# Changes to a minibinder against a Sphingobacterium DUF1579 domain-containing protein

Target, a DUF1579 domain-containing protein from Sphingobacterium: MDQIAKQHLNHFIGTWDTDGIILETNNAPEVKIKGTDTYCWILDNSFLLHQANVMIGTSNSLTHEIIGYDVVRQHYSMQYYNNQGQSGFMNAILDNHLWTFTGTNLKFNGGFSKENNEFSGIWKQLTDHNIWSDFIHIKLTKR

Starting minibinder: SEERKAELRALAERIVAVAERRGMDVQGPFNNVNVVTELLEKAAKPGDSLETVLRKLEDDGILPSQFEDVLNE

Predicted structure:
Amino acid sequence: MDQIAKQHLNHFIGTWDTDGIILETNNAPEVKIKGTDTYCWILDNSFLLHQANVMIGTSNSLTHEIIGYDVVRQHYSMQYYNNQGQSGFMNAILDNHLWTFTGTNLKFNGGFSKENNEFSGIWKQLTDHNIWSDFIHIKLTKR
Amino acid sequence: SEERKAELRALAERIVAVAERRGMDVQGPFNNVNVVTELLEKAAKPGDSLETVLRKLEDDGILPSQFEDVLNE
């Protein structure tokens, strides 16, 4: 993996306590998100493995995500698989300490705290009016 | 009630299936039938039709519009 990309991904390494919410709306109360996110190097430090194990309300959500770097396109690649038998792909960029993860209708904006012991941000969902609306606030706190 | 929960779960399964057919991202709560079921249960009031509960999530911007077809399947 590219050395600069590896240095940036190293900030994720470890086990994190996760706290978040699906935002309250006019018709539905907020839904809590709590659990654990773990990042480790795999395949001789060629890829980062992200494992999410969270409760979303009363439901368990498990995701494995493999993170690499595309030198030609100058972005991170994110391939994920979940406990619903689904898989998908997102891209990520890091620009001036701001991480952006982008899929088809979901987008994340966030970053690390100054001491790299918190990672937090907002997932947004693309609405019918082509507007990105806040959807989930999330915070990872390094254990 | 168990019958109401089963109805809302069946609606949630159709919602997730429509989302998958439309190529929506499967990372996050709307690709999880259990999570969608819980959102529907939290939005529903006694006596609400399935159409009313669905419209509530659409009006709130939780679901995109044009999910009403799940009611006809």
């Amino acid at each position: 993996m590219d050395q600069i990309a590896k240095q940036h991904l190293n900030h994720f390494i470890g086990t994190w306590d996760t706290d978040g919410i699906i935002l309250e709306t006019n018709n539905a109360p907020e839904v809590k998100i709590k659990g654990t996110d773990t990042y480790c190097w795999i395949l001789d430090n060629s890829f980062l493995l992200h494992q999410a194990n969270v409760m979303i309300g009363t439901s368990n959500s498990l995701t494995h995500e493999i993170i690499g770097y595309d030198v030609v396109r100058q972005h991170y690649s994110m391939q994920y698989y979940n406990n619903q038998g689904q898989s998908g792909f997102m891209n990520a960029i890091l620009d001036n300490h701001l991480w952006t993860f982008t899929g088809t209708n979901l987008k994340f904006n966030g970053g690390f705290s100054k001491e790299n012991n918190e990672f937090s941000g907002i997932w947004k969902q693309l609405t019918d009016h082509n507007i990105w609306s806040d959807f989930i606030h999330i915070k990872l706190t390094k254990r | 009630s168990e019958e109401r929960k089963a109805e809302l779960r069946a609606l949630a399964e159709r919602i997730v299936a429509v989302a998958e057919r439309r190529g929506m991202d499967v990372q996050g709560p709307f690709n999880n039938v259990n999570v969608v079921t819980e959102l529907l249960e939290k939005a529903a009031k006694p006596g609400d039709s399935l159409e009313t509960v669905l419209r509530k999530l659409e009006d709130d911007g939780i679901l995109p519009s044009q999910f009403e077809d799940v009611l006809n399947e």

All structures and outcomes here are computed predictions, and none has been confirmed by experiment.

## Candidate 1: Asn34Asp + Ala43Ile

With Asn34Asp + Ala43Ile, predicted binding is stronger, and this candidate becomes the incumbent. Both positions lie in binder helix 2. Ala43 only grazes target Asn27, whereas the larger isoleucine packs against Asn27 and Ala28 in that target loop. Asp34 stays peripheral, brushing target Ser59 and Gln84. The added packing is the likelier benefit, though the changes arrive together.

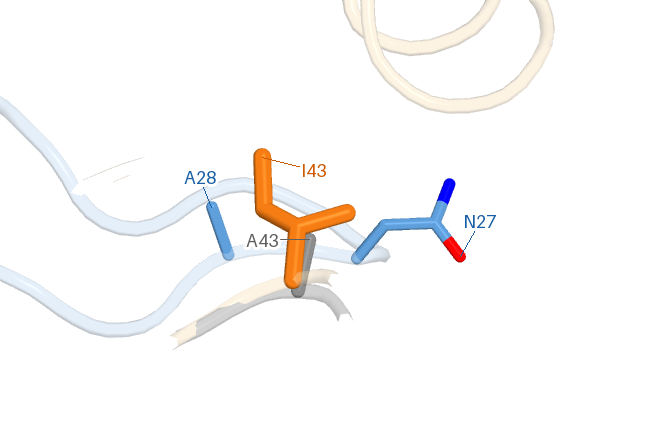
Ala43Ile beside target Asn27 and Ala28, with the old side chain in gray, the new one in orange and target residues in blue. The close-ups each come from a single predicted structure, whose polar contacts are dashed; the text goes by what most predictions agree on, which may be fewer bonds.

## Candidate 2: Glu38Ser

Glu38Ser sends computed binding sharply down, so the incumbent stays. From helix 2, Glu38 packs against target Gly57 and Thr58 and hydrogen-bonds to both the backbone and side chain of Thr58. Serine is probably too short to reach them, and the candidate has no reliable bound arrangement.

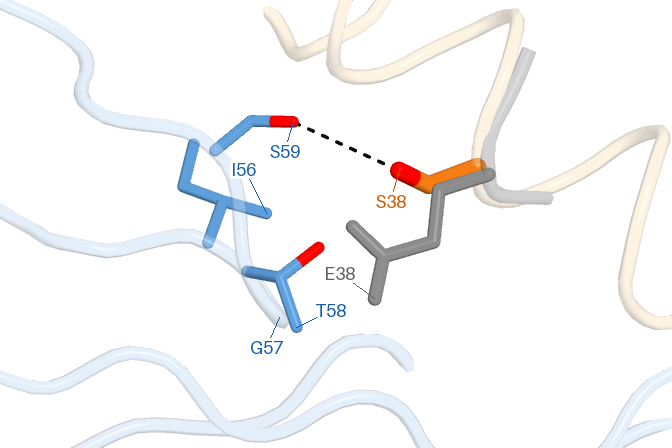
Glu38Ser with target Ile56, Gly57, Thr58 and Ser59.

## Candidate 3: Glu38Gln

Glu38Gln is expected to be a much weaker binder and is dropped. Glutamine keeps glutamate's length but trades its charged pair of acceptor oxygens for a neutral amide, and its placement on the target is uncertain. Reach alone seems insufficient: target Thr58 appears to need the carboxylate.

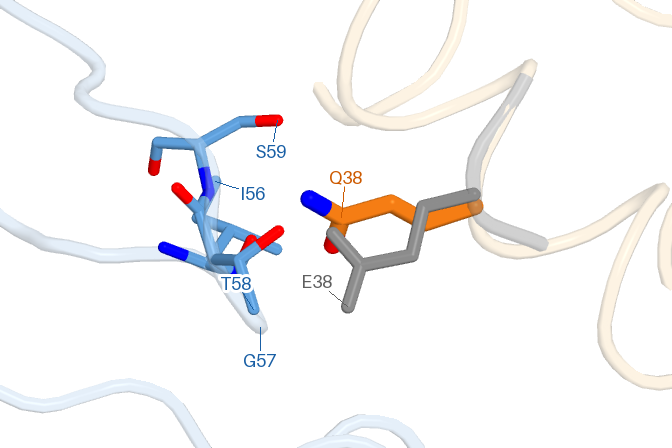
Glu38Gln overlaid on the incumbent's pose, near target Gly57 and Thr58.

## Candidate 4: Gln27Glu + Phe30Asp

Predicted binding is far weaker with Gln27Glu + Phe30Asp, and neither change is kept. In the loop after binder helix 1, Gln27 rests against target Tyr80 and Met90, and Phe30 against target Phe135. Putting two negative charges beside these largely nonpolar side chains may be costly, but no dependable complex emerges to show which matters more.

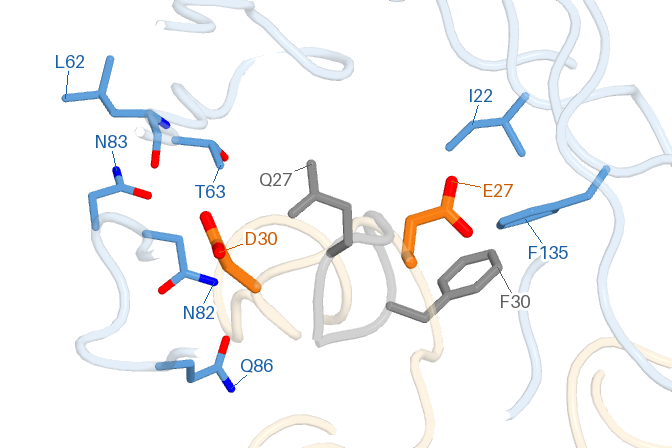
Gln27Glu + Phe30Asp overlaid on the incumbent's pose, with target residues including Asn82, Gln86 and Phe135.

## Candidate 5: Gly61Tyr + Ile62Gly

Gly61Tyr + Ile62Gly is predicted to bind more tightly and takes over as the incumbent. At the end of helix 3, Gly61 offers only a backbone hydrogen bond to target Gln125, while tyrosine packs against target Thr25 and Phe135. Next door, Gly62 gives up isoleucine's contact with Thr25 and bonds backbone to backbone with target Asp128. The pair may cooperate, the ring covering Thr25 while flexible glycine lets the loop approach Asp128.

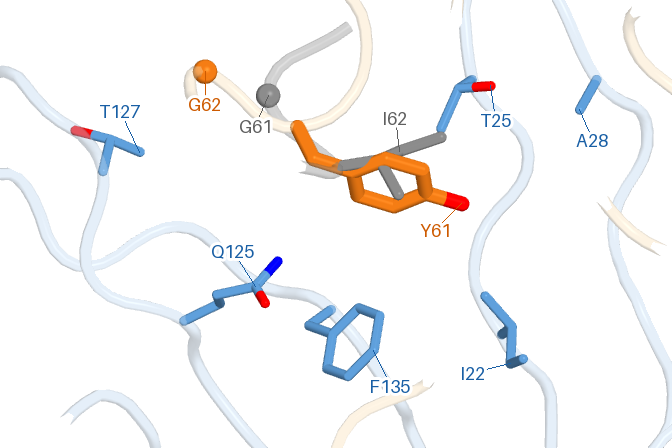
Gly61Tyr + Ile62Gly with target Thr25, Gln125, Thr127 and Phe135.

## Candidate 6: Gln66Leu

Computed binding goes up with Gln66Leu, making this the new incumbent. In helix 4, Gln66 hydrogen-bonds to target Asp128, whereas leucine has no lasting target contact. Elsewhere, binder Ile43 regains its packing on target Ala28, binder Lys56 recovers a backbone hydrogen bond to target Asn27, and binder Phe30 loses contact with target Gln125. Leucine's own contacts do not explain the gain, which may be indirect.

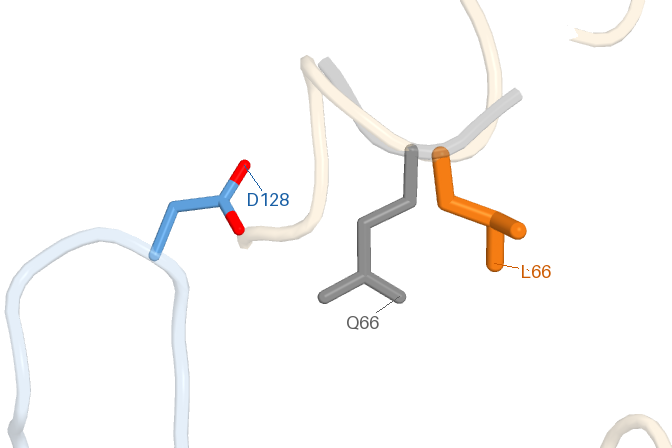
Gln66Leu near target Asp128.

## Candidate 7: Gly23Ala + Asp59Glu + Pro64Met

Gly23Ala + Asp59Glu + Pro64Met is expected to be a weaker binder, and the incumbent holds. Ala23, like the loop glycine it replaces, hardly meets target Thr104, and Glu59 in helix 3 just reaches target Asn26 and Asn27. In helix 4, Met64 replaces proline's packing on target Asp128 with a backbone hydrogen bond, while binder Leu63 loses target Thr127. Proline's rigidity may help position that leucine, though its effect is not isolated.

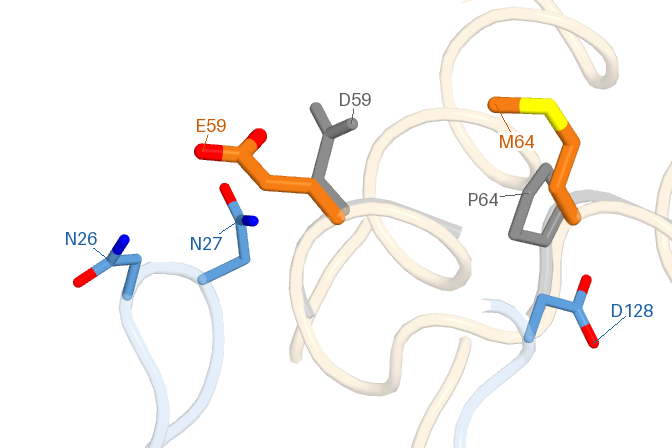
Pro64Met and Asp59Glu with target Asn26, Asn27 and Asp128.

## Candidate 8: Leu63Asn

Leu63Asn makes predicted binding weaker and is set aside. Leu63, in the loop before helix 4, packs against target Thr127, while asparagine only skims target Leu126 and Asp128. The similar size of the two side chains suggests that nonpolar character is what counts here.

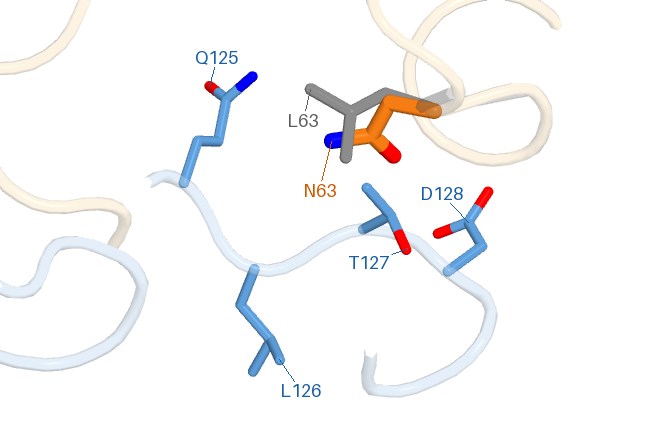
Leu63Asn beside target Leu126, Thr127 and Asp128.

## Candidate 9: Asp34Leu + Lys56Thr

With Asp34Leu + Lys56Thr, computed binding goes down steeply, and the incumbent remains. Leu34 packs on target Ser59, which aspartate only brushes. Thr56 in helix 3 still packs on target Asn27 but lacks the backbone hydrogen bond seen with lysine. These small shifts do not explain so large a loss, although β-branched threonine is generally less suited to a helix.

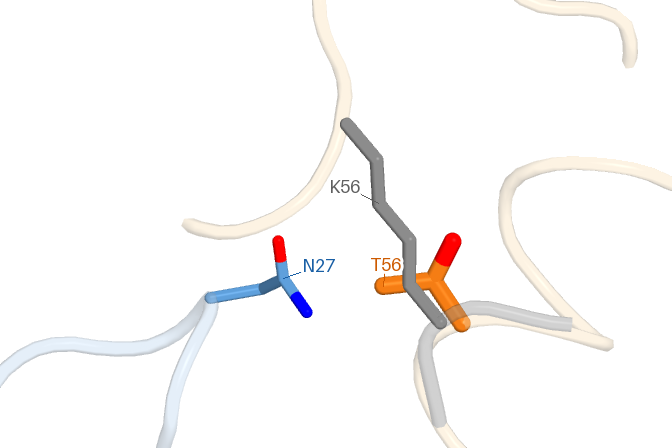
Lys56Thr next to target Asn27.

## Candidate 10: Val26Gln + Phe30Tyr

Val26Gln + Phe30Tyr is predicted to bind far more weakly and is not carried forward. In the incumbent's loop, Val26 packs against target Tyr80 and Gln86, while Phe30 only grazes target Gln125. The candidate's docking is too uncertain to read. Replacing compact, nonpolar valine with a longer polar chain looks more disruptive than adding a hydroxyl to the ring.

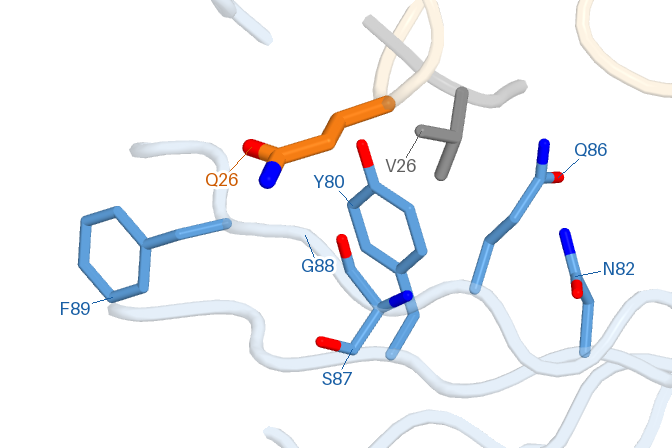
Val26Gln overlaid on the incumbent's pose, among target Tyr80, Asn82, Gln86 and Ser87.

## Candidate 11: Val33Phe + Asp60Gln

Predicted binding is much weaker for Val33Phe + Asp60Gln, leaving the incumbent in place. Val33 in helix 2 has only marginal contact with target Gln84, but Asp60 in helix 3 hydrogen-bonds to target Thr25 and to the side chain and backbone of target Asn27. No trustworthy complex is predicted. A longer, neutral glutamine could break that network, and the bulky phenylalanine may also interfere.

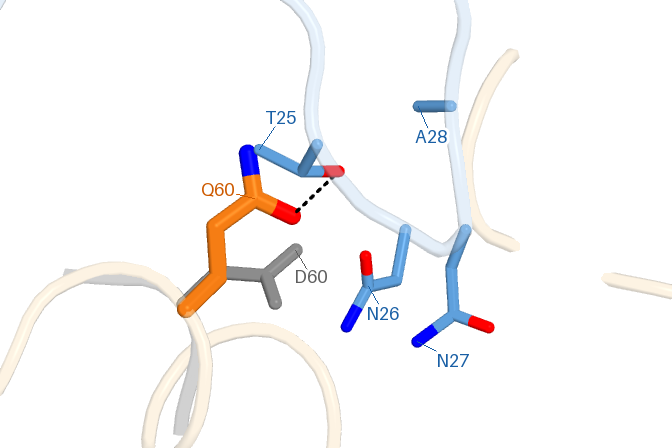
Asp60Gln with target Thr25, Asn26, Asn27 and Ala28.

## Candidate 12: Pro29Tyr + Tyr61Asn

Pro29Tyr + Tyr61Asn is expected to be a far weaker binder and is discarded. The incumbent's loop residue Pro29 packs on target Phe135, and its Tyr61 on target Thr25. The candidate cannot be placed with confidence. Losing proline's constraint on the loop, losing the ring at position 61, or both could be responsible.

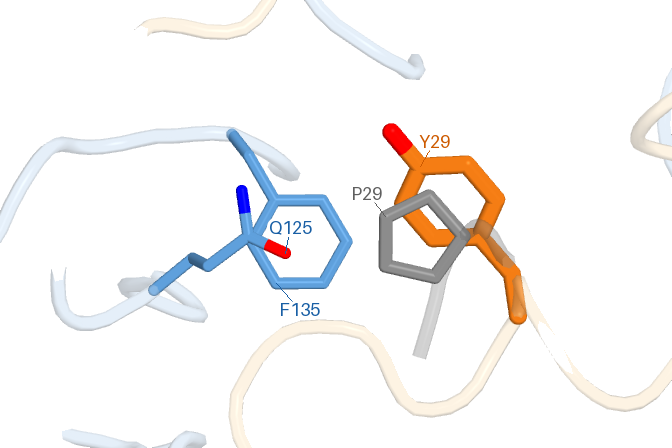
Pro29Tyr overlaid on the incumbent's pose, near target Gln125 and Phe135.

## Candidate 13: Glu20Asp + Asp25Pro + Asp60Glu

Computed binding goes far down with Glu20Asp + Asp25Pro + Asp60Glu, so the incumbent stands. Glu20 in helix 1 hydrogen-bonds to target Gln86. Loop residue Asp25 bonds to the backbone of target Thr104, Asn105 and Leu106, which proline's side chain cannot do. Glu60 keeps aspartate's charge but may overreach target Thr25 and Asn27. With no reliable pose, Asp25Pro is only the leading suspect.

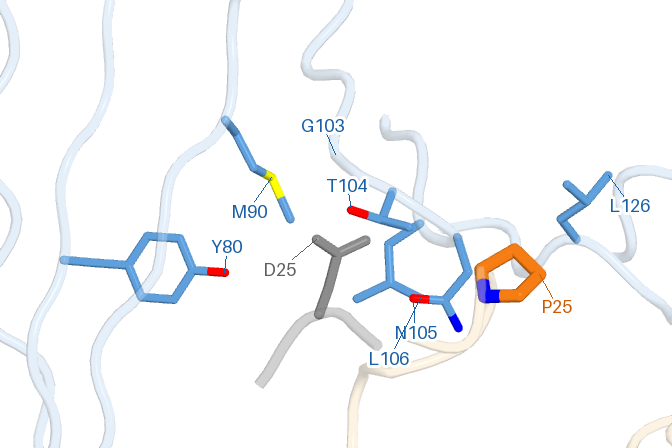
Asp25Pro overlaid on the incumbent's pose, with target Met90, Gly103, Thr104, Asn105 and Leu106.

## Candidate 14: Glu20Gln + Gln27Ala + Glu58Leu

Glu20Gln + Gln27Ala + Glu58Leu is predicted to bind much more tightly and becomes the incumbent. Ala27 keeps glutamine's packing on target Tyr80 and restores a backbone hydrogen bond to it, while binder Val26 adds contact with target Ser87. Gln20 loses the hydrogen bond to target Gln86, and position 58 in helix 3 has no steady target contact before or after. A smaller residue 27 may let the loop seat more closely, but the removal of two negative charges could also contribute.

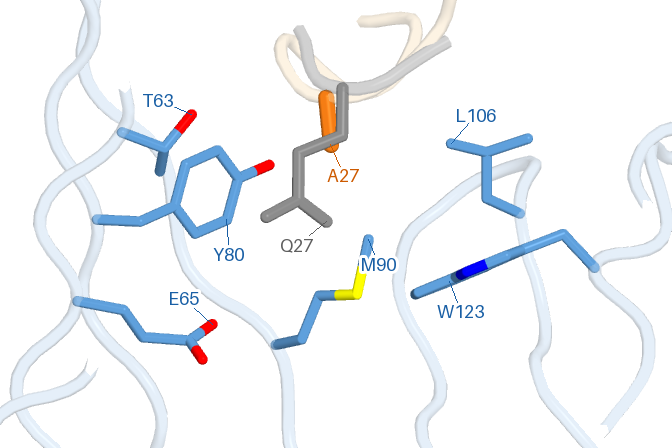
Gln27Ala with target Glu65, Tyr80, Met90 and Leu106.

## Candidate 15: Gln20Tyr + Asp25His + Tyr61Thr

For Gln20Tyr + Asp25His + Tyr61Thr, predicted binding is far weaker, and the incumbent is retained. Tyr20 gains packing on target Gln86 and a hydrogen bond to the backbone of target Ser87. His25 bonds to target Tyr80 but gives up aspartate's bonds to the target backbone from Thr104 to Leu106, and binder Val26 and Ala27 lose contacts too. Thr61 no longer covers target Thr25 and Phe135. The new contacts apparently cannot make up for these losses.

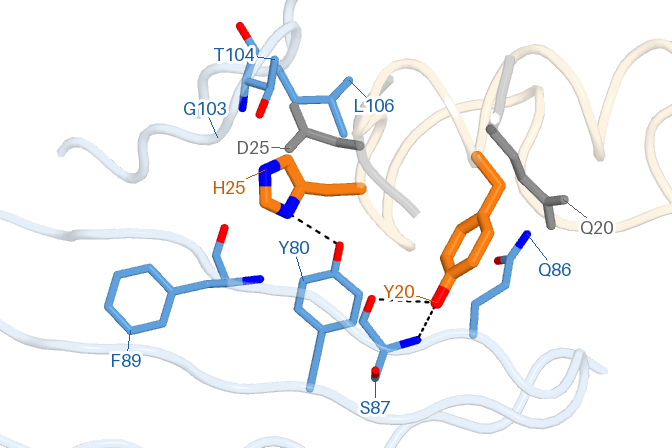
Asp25His and Gln20Tyr with target Tyr80, Gln86, Ser87, Thr104 and Leu106.

## Candidate 16: Val16Ala + Phe30Tyr

Val16Ala + Phe30Tyr leaves computed binding about the same, and the incumbent stays. Position 16 in helix 1 makes no lasting target contact either way. Tyr30 keeps the ring's packing on target Gln125 and adds a hydrogen bond to it. Tyrosine's apparent tolerance here points to Val26Gln as the main problem in candidate 10.

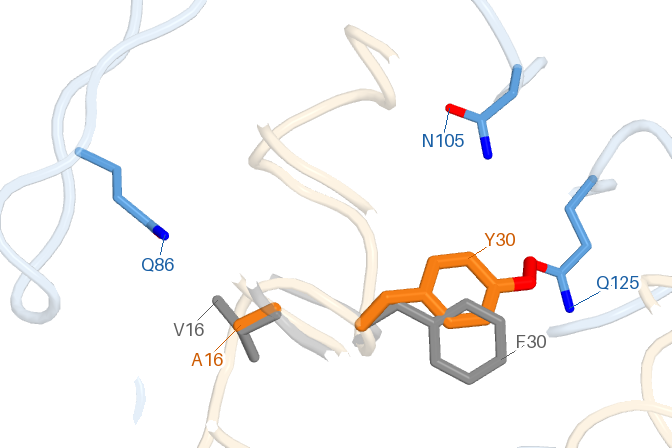
Phe30Tyr and Val16Ala with target Gln86, Asn105 and Gln125.

## Candidate 17: Asp34Asn

Predicted binding is essentially unchanged by Asp34Asn, which is not adopted. Both side chains just brush target Ser59, so charge seems unimportant at this edge. That supports Ala43Ile as the useful change in candidate 1, although the surrounding design now differs.

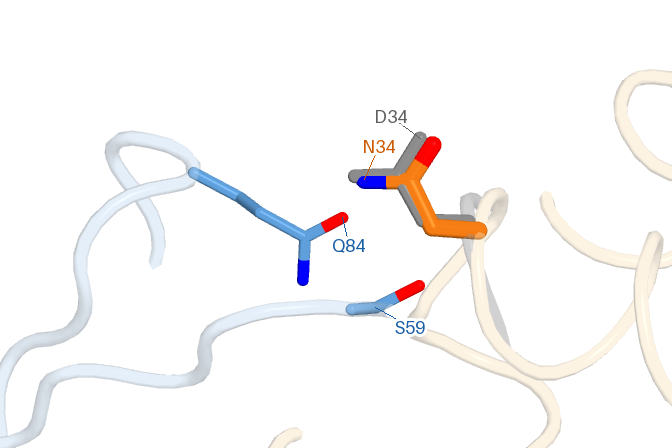
Asp34Asn near target Ser59 and Gln84.

## Candidate 18: Asn32Lys + Val35Gly + Pro64His

Asn32Lys + Val35Gly + Pro64His is expected to be a much weaker binder, and the incumbent holds. Each replaced residue packs on the target: Asn32 on Gln84, Val35 on Ile56 and Pro64 on Asp128. The candidate has no dependable bound structure. Glycine removes a hydrophobic contact and may loosen helix 2, but any of the changes could matter.

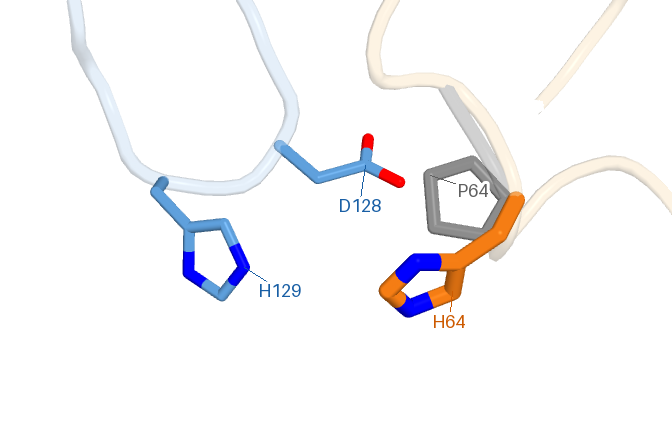
Pro64His overlaid on the incumbent's pose, beside target Asp128 and His129.

## Candidate 19: Asp60Tyr + Leu63Asn

With Asp60Tyr + Leu63Asn, computed binding goes down heavily, and both changes are dropped. Tyr60 packs on target Thr25 and bonds to the backbone of target Glu24, but aspartate's hydrogen bonds to target Thr25 and Asn27 are gone. Asn63 trades packing on target Thr127 for a bond to the backbone of target Leu126, and binder Ala27 loses target Tyr80. Leu63Asn alone cost less in an earlier incumbent, suggesting that Asp60Tyr adds to the damage.

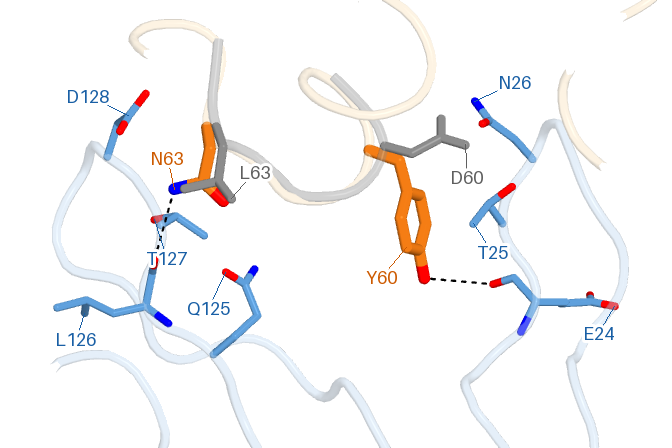
Asp60Tyr + Leu63Asn with target Glu24, Thr25, Leu126 and Thr127.

## What this target wants

Candidate 14 is the best design overall, with a confidently modelled interface and far stronger predicted binding than the start. It carries Glu20Gln + Gln27Ala + Asn34Asp + Ala43Ile + Glu58Leu + Gly61Tyr + Ile62Gly + Gln66Leu.

Final sequence: SEERKAELRALAERIVAVAQRRGMDVAGPFNNVDVVTELLEKIAKPGDSLETVLRKLLDDYGLPSLFEDVLNE

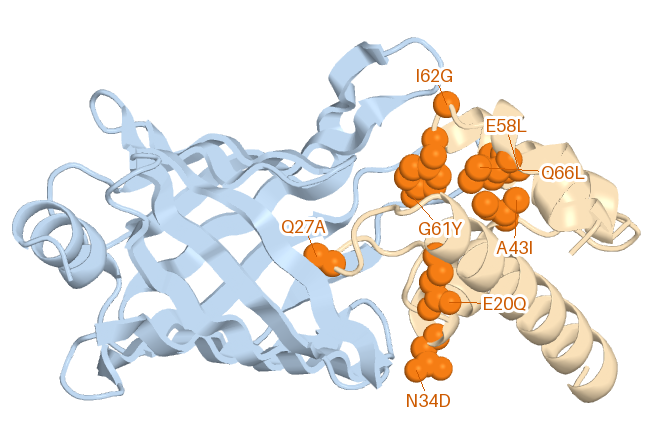
The final complex, with the target in pale blue, the binder in pale orange and side chains that differ from the start as orange spheres.

The predictions favor three binder carboxylates that hydrogen-bond to target backbone: Asp25 at target Thr104 to Leu106, Glu38 at target Thr58, and Asp60 at target Thr25 and Asn27. The case is clearest for Glu38, the only one changed alone.

Around these, they favor compact nonpolar residues in the binder's first loop, with Val26 and Ala27 on target Tyr80 and Pro29 on target Phe135, followed by an aromatic ring at position 30. Binder Val35, Ile43 and Leu63 supply nonpolar packing on target Ile56, Ala28 and Thr127, respectively. Binder Tyr61 covers target Thr25 and Phe135, while Gly62, Pro64 and Ser65 meet target Asp128. Binder position 34 accepts aspartate or asparagine.

The predictions argue against resizing or neutralizing the three carboxylates, making positions 26 or 63 polar, putting acids at both 27 and 30, or giving up established packing for a new hydrogen bond at the edge of the interface.